Researcher: The surface this binder covers is mostly loop, with a stretch of helix alongside, on a tlde1 domain-containing protein from Paraburkholderia.

The target sequence is MVWIYKHASGELYHDDDFITDDGYAGKGIHKNKHDSQYVRDLGPIPVGLYEVTAPFPHHKTGPFSMRLNPVAGTSLGGRDGFMIHGDSKTDPGNASNGCIVLHLQYRKKIWDSGDRMLRVEHP

The starting design, a 64-residue minibinder, is VSSFWTDEEGYSREFWARLDRVMEIFEAGAADTPELRAELRRLYAEMFAEMRRQGQETPPFAFQ

Computed backbone of the complex, before any changes:
Amino acid sequence: MVWIYKHASGELYHDDDFITDDGYAGKGIHKNKHDSQYVRDLGPIPVGLYEVTAPFPHHKTGPFSMRLNPVAGTSLGGRDGFMIHGDSKTDPGNASNGCIVLHLQYRKKIWDSGDRMLRVEHP
Amino acid sequence: VSSFWTDEEGYSREFWARLDRVMEIFEAGAADTPELRAELRRLYAEMFAEMRRQGQETPPFAFQ
């Protein structure tokens, strides 16, 4: 089974099952914009396939942060360090330099599923 | 209660205090000293212990 994150809508699916539409990736006018996916530090994580790794507390992104390692064939345009992490309390909606932001309950659902593949898709 | 993140459920006040301390160490550009490495190791060990008590899987160590 595979997890799917949709660029334009911020939707998360597990195969065909709708999970949430409260996700986002990227910042400002570049948030959730496919055409910005290679804009460093502002555009969303590029389209492709990623492996989700074990959650850990990260000093910049908070608890239950999970790295997204690109699978062969995924092009990052020189960008790196993508994760799934939580939102900022003090500046909600602006916590992403490209990473997928999801509420804790959904990050736990991803990891607890045992399904480690996540595809970022357009639209 | 988190100072900077919206993940208020799921973690104790002590967990958040430890993560705030980790962030403070990194923001200060802390020198790579044995004392600071030992503190970071303890902070992560305690945070991972809380995660495990909640049934969460953790990596075998905090660093890559």

How do they meet?

Modeller: The structures are computed rather than measured, so every binding effect is a prediction too. The binder's two helices cover the target loop from Ala54 to Phe64. Its N-terminal loop reaches target Asp87 and Lys89, and its tail lies against Phe56 and Trp111. Each mutant is built on and compared with the reference, the best design so far.

Researcher: Should Glu9 to Ile, Trp16 to Tyr and Phe48 to Trp go into affinity maturation together?

Modeller: No; they are predicted to undermine binding. In the reference, Glu9 grazes target Leu104, Trp16 in the first helix rests on Pro63, and Phe48 in the second covers Phe56 and Pro57. The mutant cannot be placed reliably. Resizing the aromatics may spoil their fit, but no swap can be blamed individually.

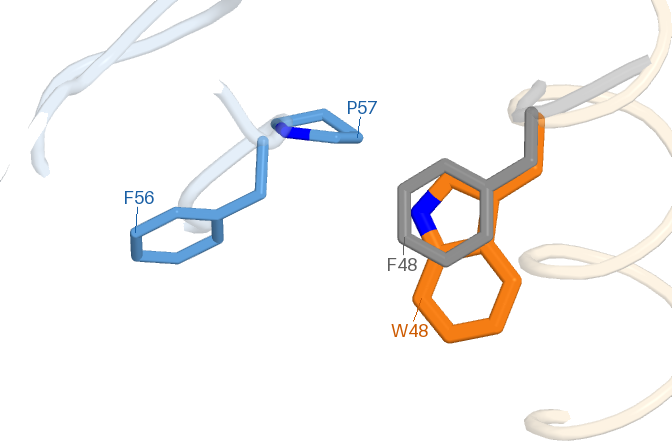
Phe48 to Trp on the reference pose, with the old side chain gray, the new one orange, and target Phe56 and Pro57 blue. Here and below, any dashes link polar atoms that lie close in one sampled model; the description keeps to bonds found in a majority of the models.

Researcher: How do Phe26 to Val and Tyr44 to His change affinity?

Modeller: They are expected to lower it. Phe26, in the first helix, meets target His59. Tyr44, in the second, lies against target Pro57 and hydrogen-bonds to its backbone. Shorter side chains might reach neither partner, though there is no dependable pose to check.

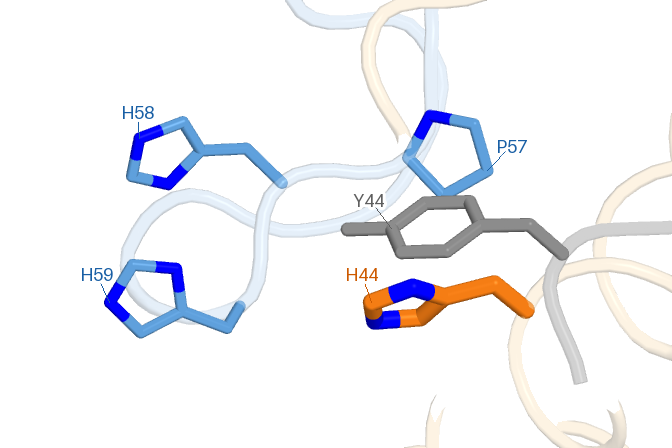
Tyr44 to His beside target Pro57, His58 and His59.

Researcher: Can you tell me whether Glu8 to Pro with Phe26 to Met improves or worsens binding?

Modeller: It worsens predicted binding, and the docking becomes uncertain. Proline cannot keep Glu8's salt bridge to target Lys89 and restricts the binder's loop, while methionine offers target His59 a flexible chain in place of a ring. Either could matter.

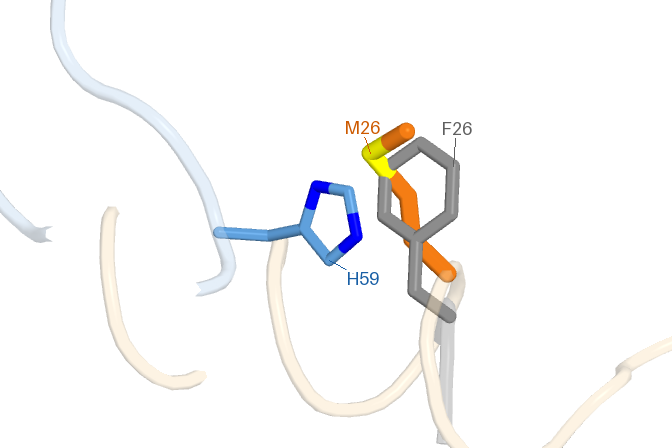
Phe26 to Met near target His59, overlaid on the reference pose.

Researcher: Does combining Thr6 to Lys, Phe26 to Val and Tyr44 to His make the binder stick better?

Modeller: No, modelled binding is worse, with no clear placement. Loop residue Thr6 hydrogen-bonds to target Asp87 and touches Lys89, which might repel another lysine. But the other swaps already fare poorly together, so Lys6's own effect is unknown.

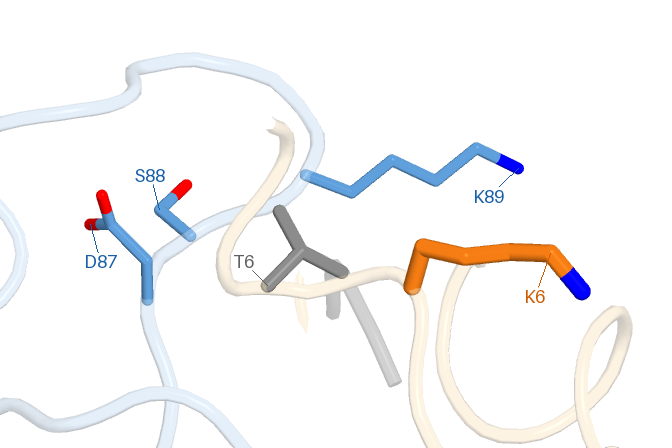
Thr6 to Lys beside target Asp87, Ser88 and Lys89.

Researcher: Suppose I introduce Asp7 to Ser and Thr58 to Ser. What happens to binding?

Modeller: Predicted binding decreases. Asp7 sits against target Pro63 and Leu104 and forms a salt bridge with Arg107, whereas Thr58 in the tail only brushes target Ala54 and Pro55. Losing the charge pair is a plausible cause, although the mutant's contacts are unresolved.

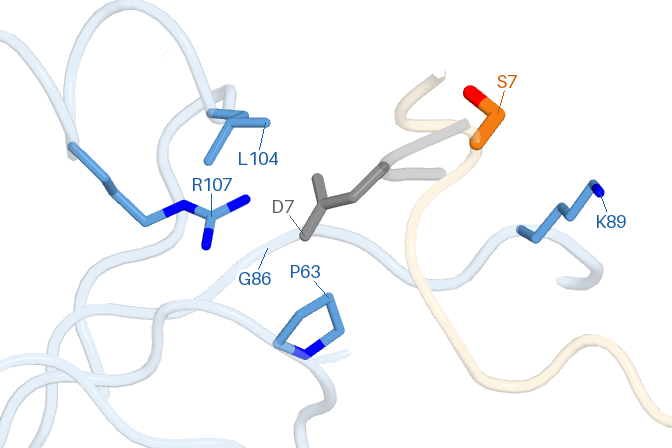
Asp7 to Ser with target Pro63, Leu104 and Arg107.

Researcher: Is Tyr44 to Trp alone worth taking forward?

Modeller: No; it is computed to weaken binding, and no trustworthy pose emerges. Tryptophan is bulkier and lacks tyrosine's hydroxyl, the likely donor to the backbone of target Pro57. I infer that this site needs tyrosine's particular shape and reach, beyond simply an aromatic ring.

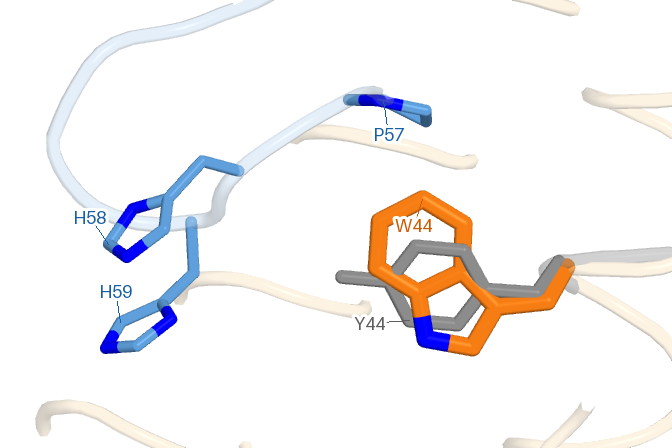
Tyr44 to Trp on the reference pose, near target Pro57, His58 and His59.

Researcher: What do Trp5 to Leu and Glu8 to Arg do to affinity?

Modeller: They lower it in the prediction. Trp5 spans target Thr61, Gly62 and Pro63, and leucine offers less surface. Arg8 puts a positive charge where glutamate pairs with target Lys89. Both are plausible costs, but the mutant's position is too uncertain to say more.

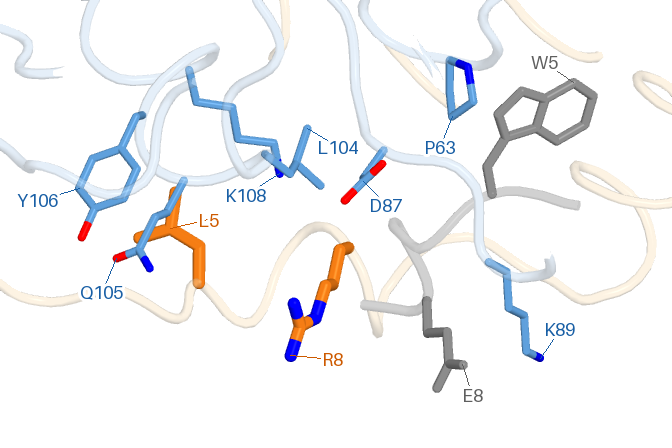
Trp5 to Leu and Glu8 to Arg on the reference pose, with target residues including Pro63, Lys89 and Leu104.

Researcher: Do Trp5 to Glu, Phe26 to Val and Gln56 to Tyr together help or hurt?

Modeller: They hurt predicted binding. The rings facing target Pro63 and His59 disappear, and a larger residue replaces the loop glutamine beside target Phe64. Lost packing may be responsible, though no convincing arrangement shows what the new side chains do.

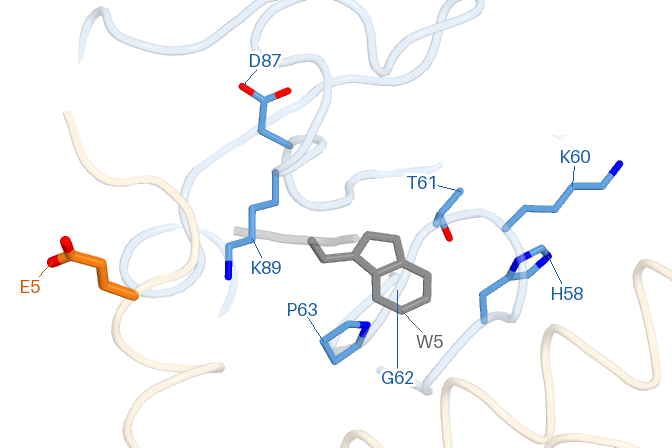
Trp5 to Glu overlaid on the reference pose, near target Thr61, Gly62 and Pro63.

Researcher: In your view, do Tyr11 to Met and Trp16 to Met tighten the binder's hold?

Modeller: No, they are expected to loosen it, and the pose is left in doubt. Tyr11 in the loop and Trp16 in the helix both contact target Pro63. Flat aromatic faces pack well against proline, so methionine's hydrophobicity may be an inadequate substitute.

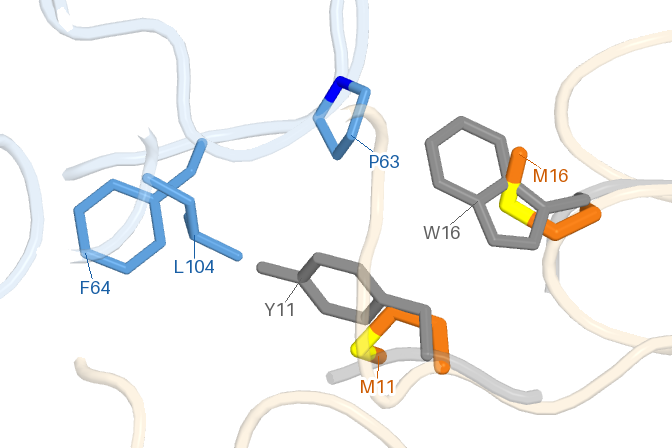
Tyr11 to Met and Trp16 to Met on the reference pose, with target Pro63, Phe64 and Leu104.

Researcher: What happens if I introduce just Glu8 to Lys?

Modeller: Computed binding decreases, so the starting design remains the reference. The mutant has no reliable placement, but reversing the charge rules out the salt bridge to target Lys89 and probably adds repulsion. That fits the proline and arginine mutants, which also remove this acid.

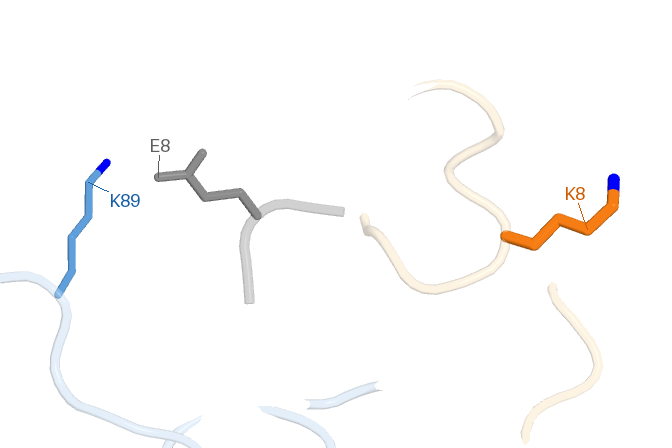
Glu8 to Lys near target Lys89, overlaid on the reference pose.

Researcher: Should Phe4 to Trp and Ala62 to Pro go into the maturation round?

Modeller: Yes; they are predicted to boost binding, and this mutant becomes the reference. Trp4 keeps Phe4's backbone hydrogen bond to target Lys89. In the binder's tail, Ala62 has no lasting contact, whereas Pro62 rests on target Phe56 and hydrogen-bonds through its backbone to Arg67.

Elsewhere, binder Val22 and Phe63 gain contact with target His59, and Met51 with Pro57. Binder Tyr11 and Phe15 leave target Pro63, and Leu19 leaves Gly62. Proline may steady the tail against the target, but neither swap appears alone.

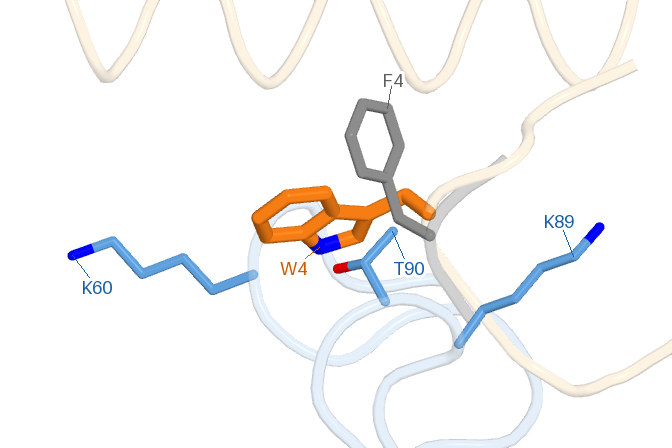
Phe4 to Trp beside target Lys60, Lys89 and Thr90.

Researcher: How do Trp5 to Glu and Phe63 to Ala change affinity?

Modeller: They lower predicted affinity sharply, leaving no credible pose. Binder Trp5 covers target Thr61 through Pro63, and binder Phe63 lies against target His58 and His59. Removing both rings plausibly loosens both ends of the binder at once.

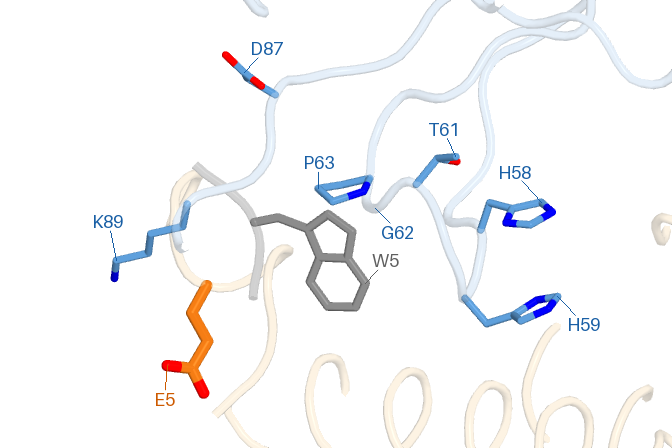
Trp5 to Glu on the reference pose, with target residues including Thr61, Gly62 and Pro63.

Researcher: Does Met23 to Ile improve or worsen binding?

Modeller: It greatly improves predicted binding, and Ile23 joins the reference. Met23, in the first helix, only skims target His59. Isoleucine settles against it, while neighbouring Val22 gives up that contact. A branched, less flexible side chain may present a better-fitting surface to the histidine ring, though the contact change is modest for so large an effect.

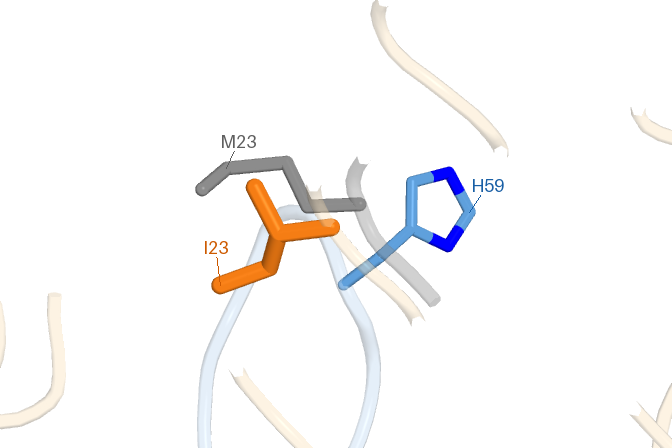
Met23 to Ile beside target His59.

Researcher: Would Trp4 to Leu, Trp16 to Tyr and Thr58 to Met make it stick better?

Modeller: No, modelled binding is far worse. Leu4 keeps the backbone bond to target Lys89, Tyr16 still meets Pro63, and Met58 loses threonine's faint touch on Ala54 and Pro55. Elsewhere, binder Glu9 loses both its packing on target Leu104 and its salt bridge to Lys108, and Pro62 loses its bond to Arg67. New contacts from binder Glu8 to target Lys89, and from Tyr11 and Phe15 to Pro63, apparently fail to compensate. The damage may therefore be indirect.

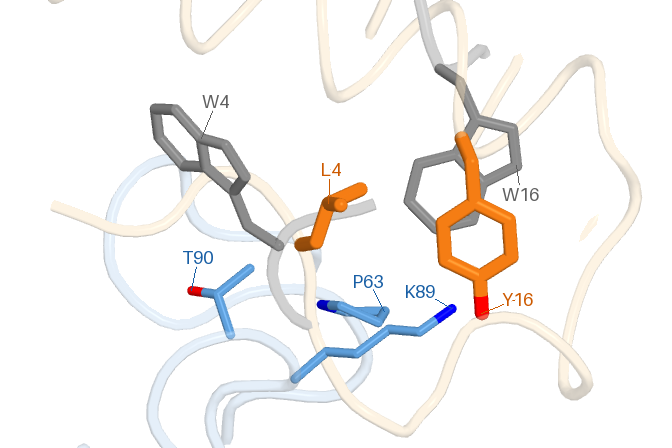
Trp4 to Leu and Trp16 to Tyr with target Pro63, Lys89 and Thr90.

Researcher: Suppose I introduce Trp5 to Glu by itself. What happens?

Modeller: Predicted binding decreases. Where tryptophan covers target Thr61 through Pro63, glutamate hardly reaches Pro63. The binder's loop adjusts: Trp4 moves onto target Thr61 and Gly62, and Ser3 takes over its backbone bond to Lys89. This seems to replace only part of the lost packing.

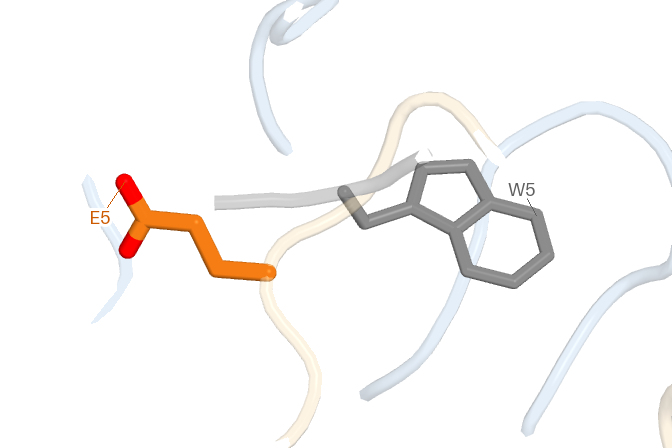
Trp5 to Glu with the old binder laid onto the new pose and no target residue close enough to draw.

Researcher: Do Trp5 to Glu, Thr6 to Lys and Gln56 to Tyr belong in the maturation round?

Modeller: No; they are expected to undermine binding. The pose shifts, Glu5 finds no stable partner, and Lys6 only grazes target Lys89, where threonine contacts both it and Asp87. Gln56 meets target Pro55 and Phe64, while Tyr56 reaches Phe64, Lys108, Trp111 and Asp112, hydrogen-bonding to the last.

Binder Tyr11 and Phe15 regain target Pro63, and Leu19 regains Gly62. However, binder Trp4 and Pro62 lose their hydrogen bonds, and Glu9 leaves target Leu104. The losses appear to outweigh even tyrosine's broad new contact.

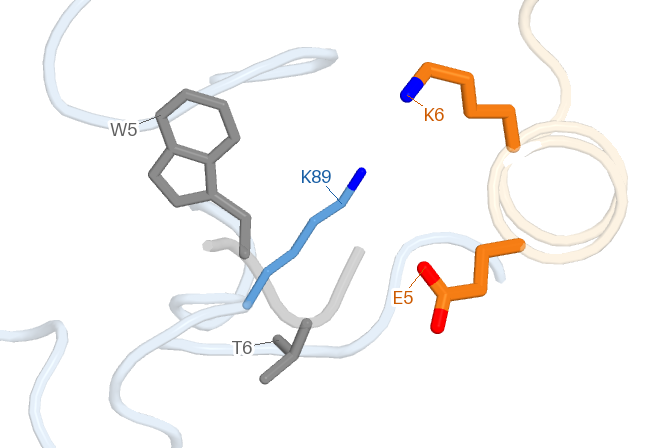
Trp5 to Glu and Thr6 to Lys near target Lys89, with the old binder laid onto the new pose.

Researcher: How do Ser3 to Gln, Trp4 to Phe and Trp5 to Glu change affinity?

Modeller: They raise predicted affinity, making this mutant the reference. Ser3 barely reaches target Lys89, but Gln3 takes over the backbone bond from position 4. Phe4 now covers target Lys60 through Pro63, including Trp5's former patch, and Glu5 lies against Lys89. Binder Glu9 loses its salt bridge to target Lys108.

Since Glu5 alone is unfavorable, its neighbours evidently matter. Phenylalanine may fill the vacated patch better than Trp4 does, leaving glutamate near a positive charge, but the contributions of Gln3 and Phe4 cannot be separated.

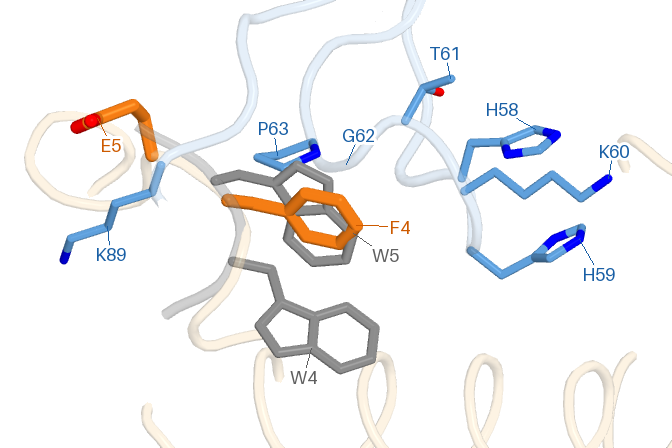
Trp4 to Phe and Trp5 to Glu with target His58 through Pro63 and Lys89.

Researcher: Which design comes out best overall?

Modeller: That one, with predicted binding far better than the start. It carries Gln3, Glu5, Ile23 and Pro62, and position 4 is back to phenylalanine.

Its sequence is VSQFETDEEGYSREFWARLDRVIEIFEAGAADTPELRAELRRLYAEMFAEMRRQGQETPPFPFQ

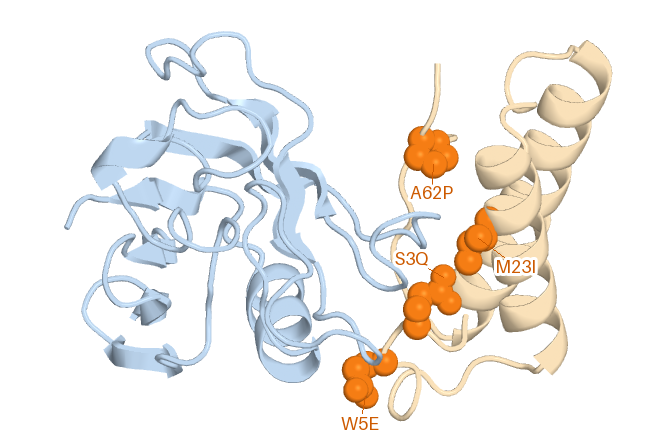
The final complex, with the target pale blue, the binder pale orange, and side chains that differ from the start as orange spheres.

Researcher: So what does this target want from a binder?

Modeller: The predictions favor aromatic and compact hydrophobic side chains along the target's Ala54 to Phe64 loop. Target Thr61 through Pro63 suits an aromatic from binder position 4 or 5, with Trp16 also on Pro63. Target His59 suits binder Ile23, the clearest single gain, alongside Phe26 and Phe63. Target Pro57 takes Tyr44's ring and hydrogen bond, and target Phe56 takes Phe48 and Pro62. At target Lys89, the favored designs offer a backbone hydrogen bond, with an acidic residue in the same binder loop.

The predictions argue against lysine at binder position 8, tryptophan at 44, and removing the aromatic at 5 unless a neighbour fully covers its patch. Mutants replacing Trp16 or Phe26 also fare poorly, though always with other swaps, so the case for keeping those is less direct.